The target, a DUF1934 domain-containing protein from Erysipelotrichaceae, had the sequence: MKRHVQLIELASNKKTFDKEAEVHAVGKAGLEIIMENPEAAGREIWKIFEDSALIDSLYENSIRMIIRKGHPLRMLIRTEFGDMEMEADLIRYECIHQNHQTRAILEYSIPESDEIIGFELKIL

The starting binder, a nanobody (VHH) of 115 residues, had the sequence: QLQLVESGGGLVQAGGSMRLSCAASRNIIKYIMGWHRQAPGKQRELVAKILGDSTKYADSVKGRFTISRDNTKNTVYLQMNSLKVEDTAVYYCAAEGLRFLDKYWGQGTQVTVSS

The two are predicted to dock like this:
């Protein structure tokens, strides 16, 4: 089912996605959002649940972010040379369903950096 | 926007060593940083990548090249040892974002290995 989806980078308030995307029910209470980016020959897939999320960024590299409340954020990166891993500090993950809309909020930091990286996904 | 500037290229004899530097205009910790190269008449190829403490190399350079970073200087290095004539190329620094394709390139630095 196609719905209007916005993906907002919180530090800049920039919308990095703002158009229709496929949204599917997954498992008991999850949603899968497929954000196509044909200009870059890739896509981003968010599977969002109450206390967890799985985010796949599928471009030249494949990056999987594994989010679980109360745990470090894990990044698994598949490159042409093999797999790489990184952990980040998960600051915030929320998934809120209200008024037929869904908001997912993700904030994290990389241990050697003072930057907080954040995104908000809205399904309108 | 991220700007990347390579330096350290030049002429070197086979068997020699050279260190390339890539200065970034912003913090690099959240990017997959990499070195690519393009020899005359060939396609650009990946040489090495670094993210955090994780590094990967092309088979043709393993054991000879080392990628490293200094986050306090926003700089990535490529230490090239035991250089061969086949390593002659323009070397490009690249940065790739962890989310959505956010890819930046430097203008390149020429490395010429003479026999």
């Amino acid at each position: 089912m196609k719905r209007h989806v916005q993906l907002i980078e919180l530090a800049s308030n920039k919308k990095t996605f703002d158009k229709e995307a496929e949204v599917h029910a997954v498992g008991k209470a999850g949603l899968e959002i497929i954000m196509e980016n044909p200009e870059a020959a890739g896509r981003e897939i968010w599977k969002i649940f109450e206390d967890s999320a799985l985010i796949d960024s599928l471009y030249e590299n494949s990056i999987r972010m594994i989010i679980r409340k109360g745990h470090p954020l894990r990044m698994l990166i598949r490159t042409e040379f093999g797999d790489m891993e990184m952990e980040a500090d998960l600051i915030r993950y929320e998934c809120i369903h209200q008024n037929h809309q869904t908001r997912a909020i993700l904030e994290y930091s990389i241990p050697e950096s003072d930057e907080i990286i954040g995104f908000e996904l809205k399904i309108l | 926007q991220l700007q990347l500037v390579e330096s350290g290229g030049g002429l070197v004899q086979a068997g020699g060593s050279m260190r390339l530097s890539c200065a970034a205009s912003r913090n690099i910790i959240k990017y997959i940083m990499g070195w690519h190269r393009q020899a005359p008449g060939k396609q650009r190829e990946l040489v090495a990548k670094i993210l955090g403490d994780s590094t990967k190399y092309a088979d043709s350079v393993k054991g000879r090249f080392t990628i490293s970073r200094d986050n306090t200087k926003n700089t990535v290095y490529l230490q090239m040892n035991s250089l061969k004539v086949e390593d002659t190329a323009v070397y490009y620094c690249a940065a790739e974002g962890l989310r959505f394709l956010d890819k930046y390139w430097g203008q390149g630095t020429q490395v010429t290995v003479s026999s």

The site combined hydrophobic strand residues of the target, including Ile63, Met75, Ile77, Met84 and Met86, with loops bearing Phe81 and several acidic side chains. The binder's CDR1 lay near target Ile110 and Glu115, its CDR2 covered target Phe81 and Met84, and its CDR3 reached target Leu7, Glu44 and Tyr59. Residues are numbered sequentially along each chain, not by an antibody scheme.

All complexes were modelled, and all binding outcomes were predicted from them rather than measured. Each variant was made from, and compared with, the reference: the best design up to that point, initially the starting binder.

The CDR2 mutation S54N left predicted binding about the same. Both serine and asparagine rested against target Met84, and asparagine added a hydrogen bond to the backbone of target Glu85. Such a bond may gain little when it merely replaces bonds to water. Ser54 stayed in the reference.

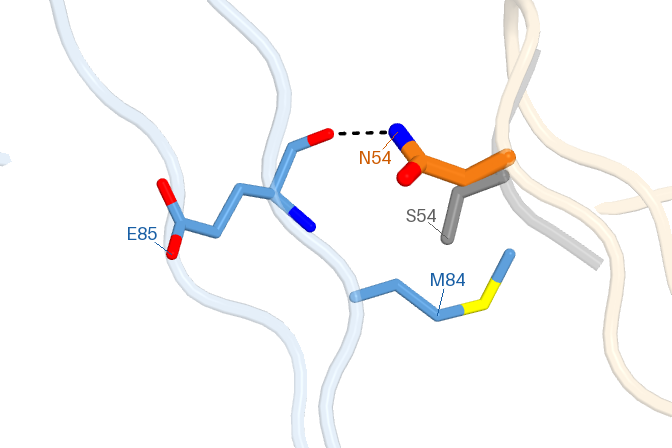
S54N, with the old side chain in gray, the new one in orange, and target Met84 and Glu85 in blue. These views use one predicted model apiece and draw its polar contacts as dashes; some don't hold up in repeat predictions, and the text doesn't count them.

T55V, at the next position, ranked level with the reference. Valine resembles threonine in shape but has a methyl in place of the hydroxyl, and each only grazed target Met84. Elsewhere, binder Arg99 lost contact with target Met65. The mutation was not kept.

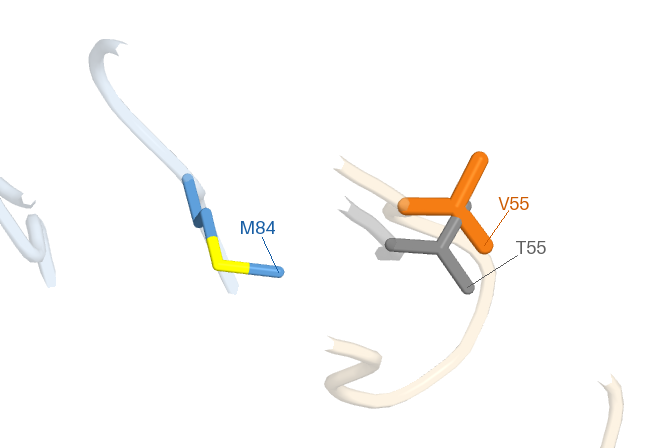
T55V beside target Met84.

The double mutation T55Y/K103L also made little difference to the ranking and was set aside. Even a tyrosine at position 55 scarcely reached target Met84. In CDR3, leucine gave up the salt bridge from Lys103 to target Glu60 and found no steady partner, suggesting that this charge pair contributed little.

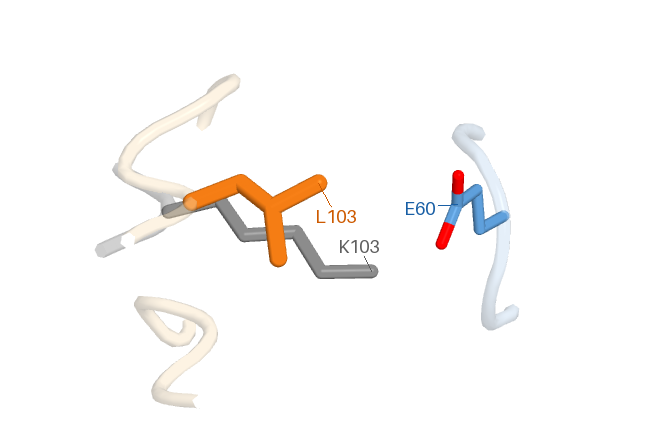
K103L with target Glu60.

With N27K in CDR1, predicted binding was essentially unchanged. Asparagine had brushed target Ser113 and Glu115, whereas lysine formed a salt bridge with target Asp114; binder Arg99 again lost target Met65. A positive charge complemented this acidic loop, but not enough to displace the reference.

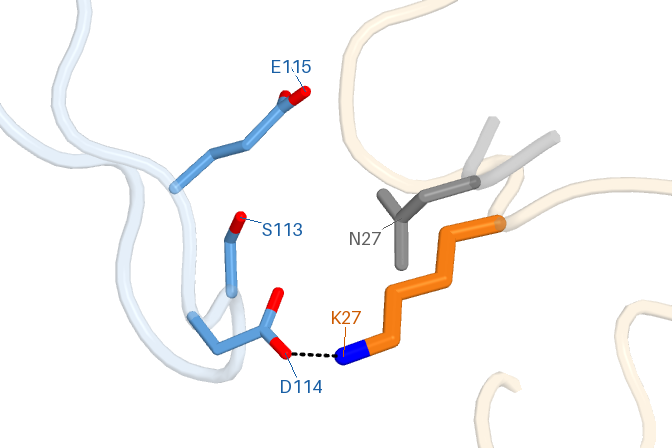
N27K beside target Ser113, Asp114 and Glu115.

E96H/G97V, in CDR3, gave a poorer predicted binder and was rejected. Glu96 had hydrogen-bonded to target Asn61 despite lying near the like charge of target Glu60, and Gly97 had lightly touched target Ile63. The variant could not be placed reliably on the target, so its contacts offered no explanation, and neither mutation could be blamed individually.

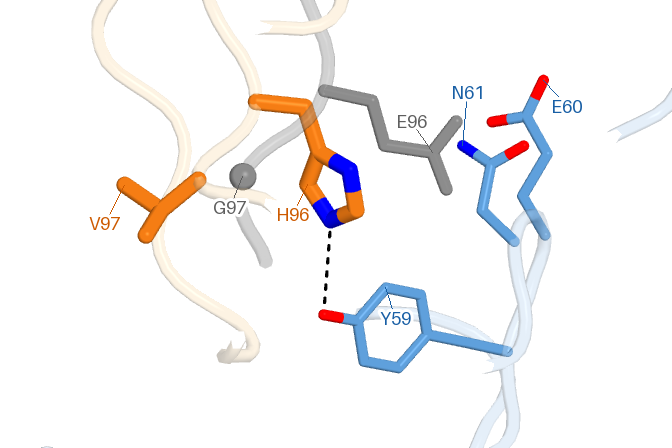
E96H/G97V with target Tyr59, Glu60 and Asn61.

Y57W, in CDR2, ranked about the same as the reference and was not retained. Tryptophan, like tyrosine, made only glancing contact with target Phe81, so the larger ring found no new packing. Elsewhere, binder Lys30 came away from target Ile117.

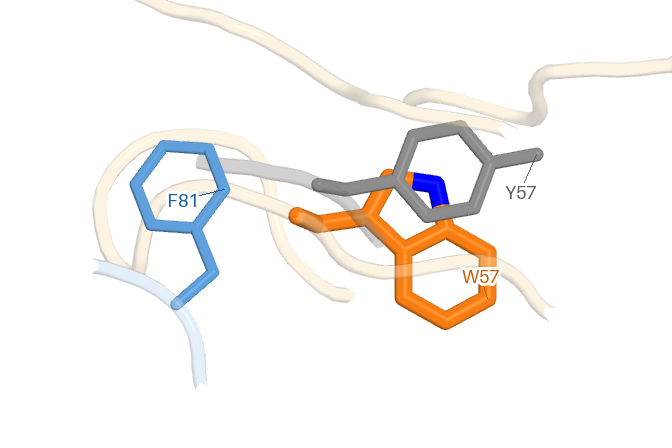
Y57W near target Phe81.

The CDR3 mutation L98T had little effect on predicted binding. Leucine had packed against target Ile63 and Met75, while the smaller, more polar threonine only skimmed target Ser57, Ile63 and Tyr108. Binder Lys49 gained contact with target Met84, which may have offset the loss. The reference kept Leu98.

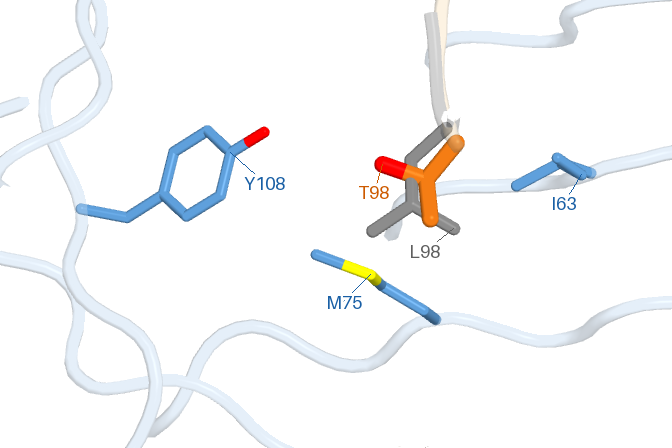
L98T with target Ile63, Met75 and Tyr108.

I29W/L101Y was predicted to bind about as tightly as the reference. In CDR1, Ile29 had touched target Ile110 and Ser113; tryptophan spread across target Met86, Ile110, Pro111 and Glu112. In CDR3, Tyr101 kept leucine's contact with target Tyr59, lost target Ala40 and hydrogen-bonded to target Glu60. Binder Lys30 also lost target Ile117. The added bulk brought no net advantage, and neither mutation was kept.

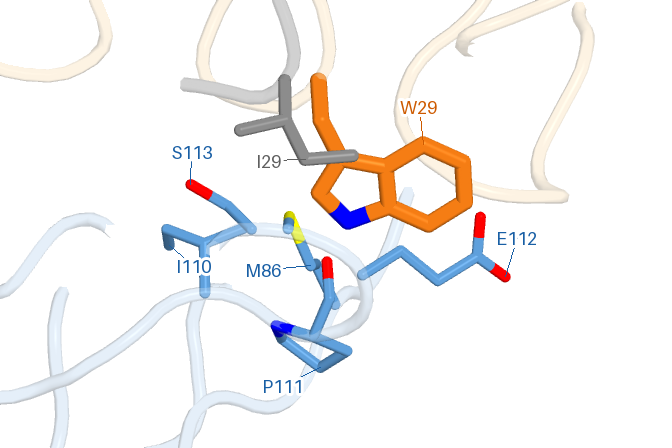
I29W with target Met86 and the loop from Ile110 to Ser113.

G52F, in CDR2, ranked higher and became the reference. Glycine had made no lasting contact, whereas phenylalanine lay against target Met84 and Met86. Flexible methionine side chains fit well around aromatic rings, and covering them probably explained the gain. The surroundings shifted too: binder Ile32 and Leu51 met target Phe81 in place of binder Leu46, and binder Lys49 formed a salt bridge with target Glu80. Binder Leu51 lost target Ile77, and binder Glu96 lost its hydrogen bond to target Asn61.

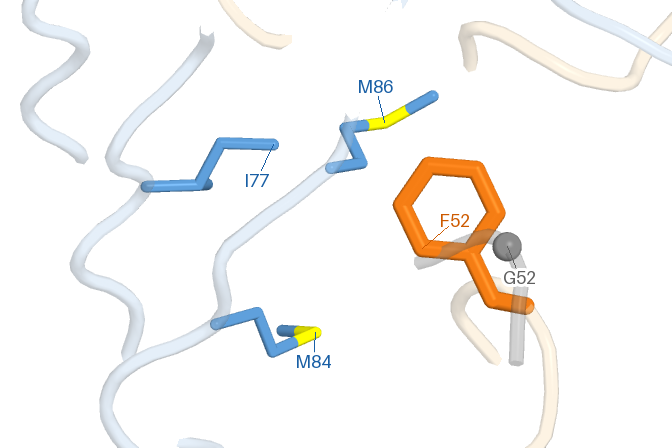
G52F with target Ile77, Met84 and Met86.

On this background, N27Q/L101S strengthened predicted binding, and both mutations were carried forward. Asn27 had by now formed a hydrogen bond to target Ser113; the longer glutamine kept it and also bonded to target Asp114 and the backbone of target Glu115. At position 101, serine replaced leucine's packing against target Ala40 with a hydrogen bond to that residue's backbone. Binder Glu96 also regained its bond to target Asn61. The added polar contacts plausibly helped, but neither mutation was tested alone.

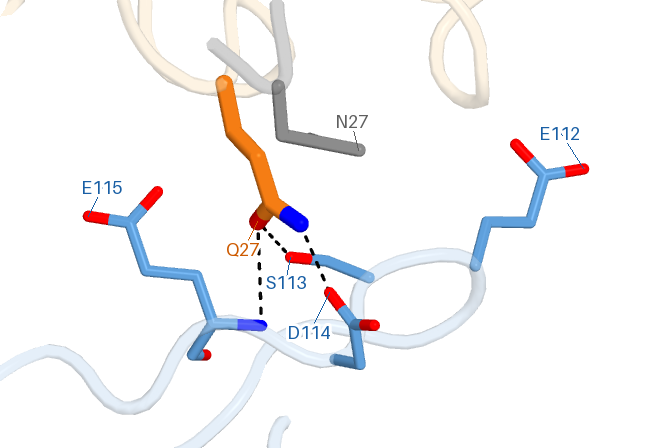
N27Q along the target loop from Glu112 to Glu115.

R99S, in CDR3, ranked far lower and was discarded. Arginine had formed a salt bridge with target Glu44 while packing against target Ser57, Ile63 and Phe119. Serine hardly reached this surface, and a new hydrogen bond from the backbone of binder Phe100 to target Glu44 did not compensate. The position appeared to need arginine's length, its charge, or both.

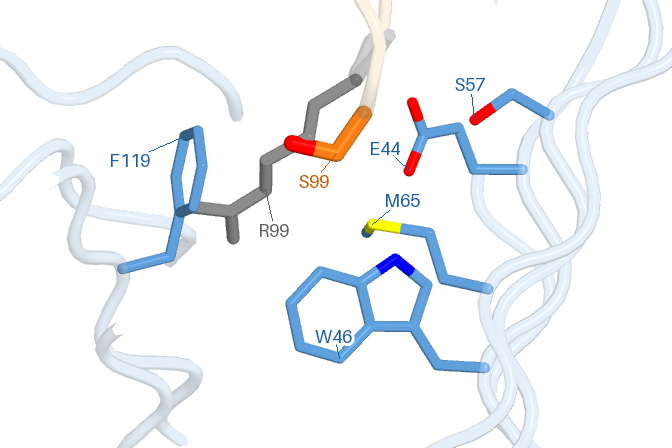
R99S, with the old binder laid onto the new pose, among target Glu44, Trp46, Ser57, Met65 and Phe119.

Q27H was a comparable predicted binder, so Gln27 remained. Histidine preserved the hydrogen bond to target Asp114 and the packing against target Glu115, but lacked glutamine's bonds to target Ser113 and the Glu115 backbone. Those particular bonds therefore seemed dispensable.

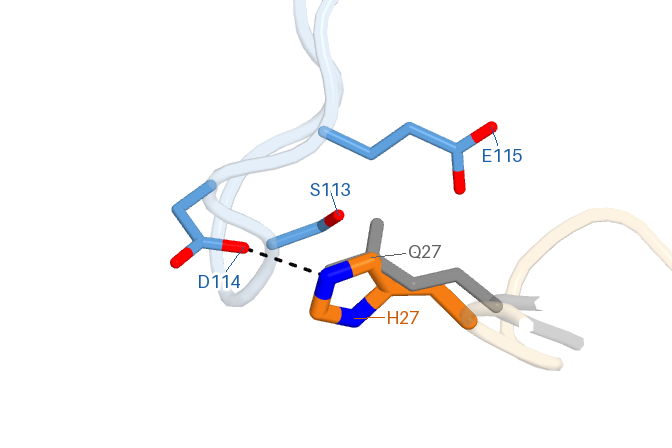
Q27H with target Ser113, Asp114 and Glu115.

Predicted binding was far weaker with F100I, and the reference stood. The CDR3 phenylalanine had nestled among target Leu7, Thr16, Glu44, Tyr59 and Phe119, whereas isoleucine only grazed Tyr59. Contacts also changed further away, including loss of the salt bridge between binder Lys49 and target Glu80. A shorter side chain branched near the backbone apparently could not fill the ring's space.

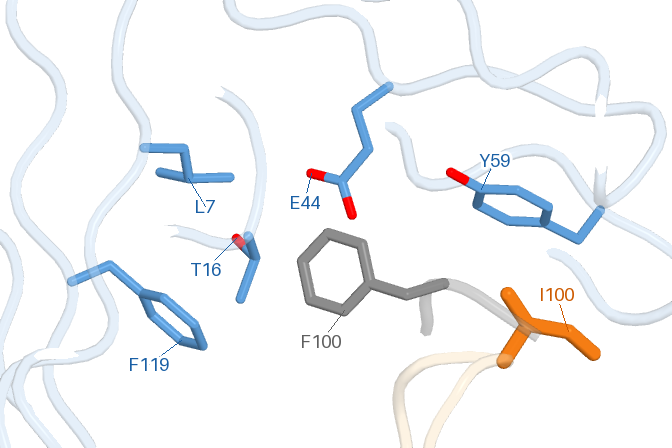
F100I among target Leu7, Thr16, Glu44, Tyr59 and Phe119.

F100L ranked worse than the reference and was also dropped. Leucine packed against target Tyr59 but missed the ring's other partners, and binder Ser101 lost its hydrogen bond to target Ala40. Hydrophobicity alone thus seemed insufficient here without the size and flat shape of phenylalanine.

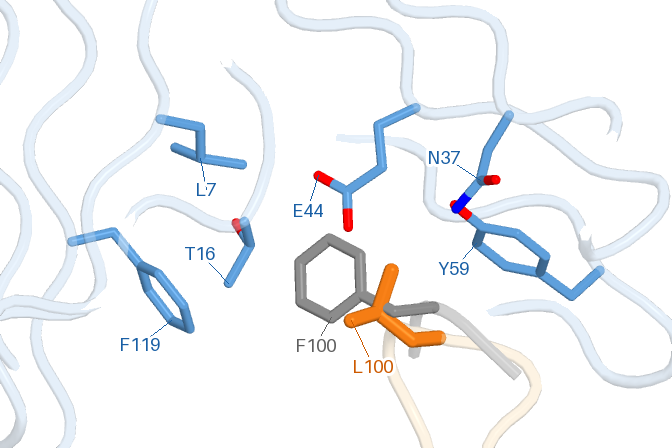
F100L among target Leu7, Thr16, Asn37, Glu44, Tyr59 and Phe119.

The S54R variant was predicted to bind more tightly and became the reference. Ser54, which on this background touched target Phe81, gave way to an arginine that packed against both target Phe81 and Met84 and hydrogen-bonded to the Phe81 backbone. No salt bridge appeared, so the benefit probably came from a long side chain with a hydrogen-bonding tip. The shorter asparagine had made no difference here, although it was tested on the starting binder.

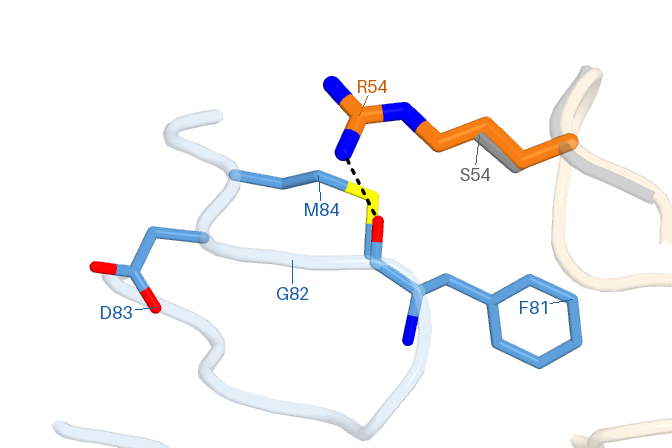
S54R beside target Phe81, Gly82, Asp83 and Met84.

F52M/S101F ranked lower and was not adopted. Methionine at position 52 still met target Met84 and Met86, but lost the contact that Phe52 now made with target Ile77. Phe101 packed against target Ala40 and Tyr59 without serine's hydrogen bond to the Ala40 backbone. Binder Gln27, Lys30 and Arg99 also lost polar contacts. Either mutation, or both, could have been responsible.

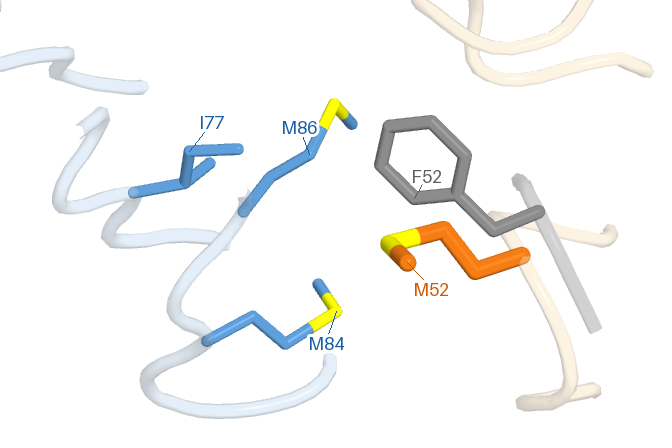
F52M with target Ile77, Met84 and Met86.

F100E weakened predicted binding, so Phe100 was retained. Glutamate lost the ring's packing and brought a negative charge close to target Glu9, while the salt bridge from binder Lys30 to that same residue disappeared. Lost packing and charge repulsion probably both contributed.

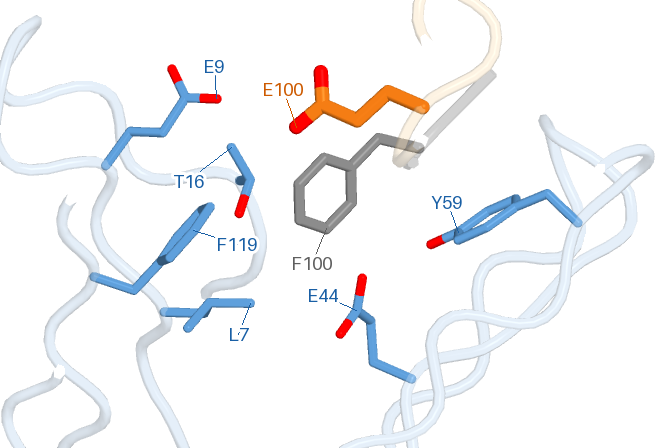
F100E among target Leu7, Glu9, Thr16, Glu44, Tyr59 and Phe119.

K30L, in CDR1, produced a better predicted binder and was kept. Lysine had paired with target Glu9; leucine instead settled against target Met75 and Ile110. Binder Gln27 gained packing with target Ile117, and binder framework residue Asn71 hydrogen-bonded to target Glu112, although some contacts with target Ser57, Tyr59 and Ser113 were lost. Covering nonpolar surface appeared to be worth more here than the salt bridge.

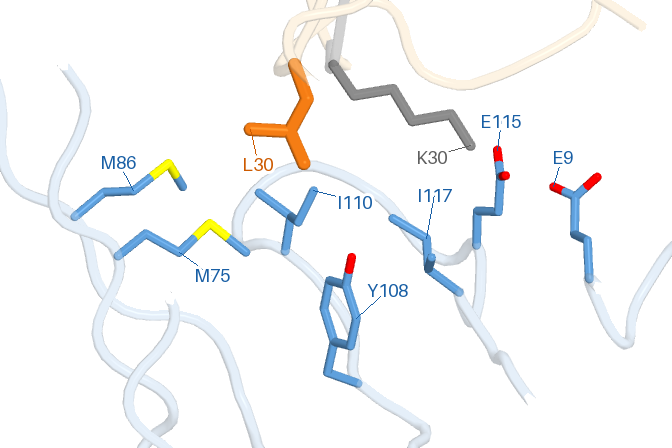
K30L with target Glu9, Met75, Met86, Tyr108, Ile110, Glu115 and Ile117.

The best design overall carried N27Q/K30L/G52F/S54R/L101S. It ranked far higher than the starting binder, and its interface was modelled with confidence. Its sequence was: QLQLVESGGGLVQAGGSMRLSCAASRQIILYIMGWHRQAPGKQRELVAKILFDRTKYADSVKGRFTISRDNTKNTVYLQMNSLKVEDTAVYYCAAEGLRFSDKYWGQGTQVTVSS

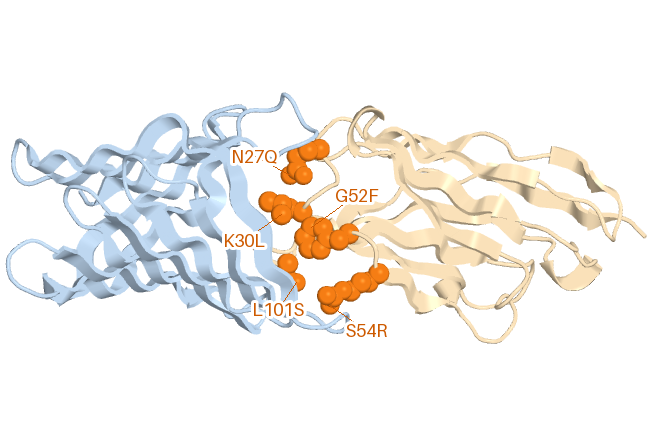
The whole final complex, with the target in pale blue, the binder in pale orange and the side chains that differ from the start as orange spheres.

Taken together, the predictions favored a binder that covered the target's hydrophobic strands and hydrogen-bonded to the adjoining loops. In CDR3, they favored Arg99, long and positively charged, opposite target Glu44, and the aromatic Phe100 against target Leu7, Thr16 and Phe119. In CDR2, they favored a phenylalanine at 52 over target Ile77, Met84 and Met86, with an arginine at 54 reaching the backbone of target Phe81 and Asp83. In CDR1, they favored a hydrophobic leucine at 30 against target Met75 and Ile110. The binder's polar Gln27 and small Ser101 were supported as a pair, with histidine an acceptable alternative at 27.

The changes to avoid in the binder were shortening Arg99 to serine, replacing Phe100 with an aliphatic or acidic residue, and the combinations E96H/G97V and F52M/S101F. Extra bulk at the peripheral positions 55 and 57 brought no predicted gain, nor did a new salt bridge from position 27. Despite the many acidic residues around this site, the predictions favored positive side chains chiefly where they also packed against the target, as Arg54 and Arg99 did.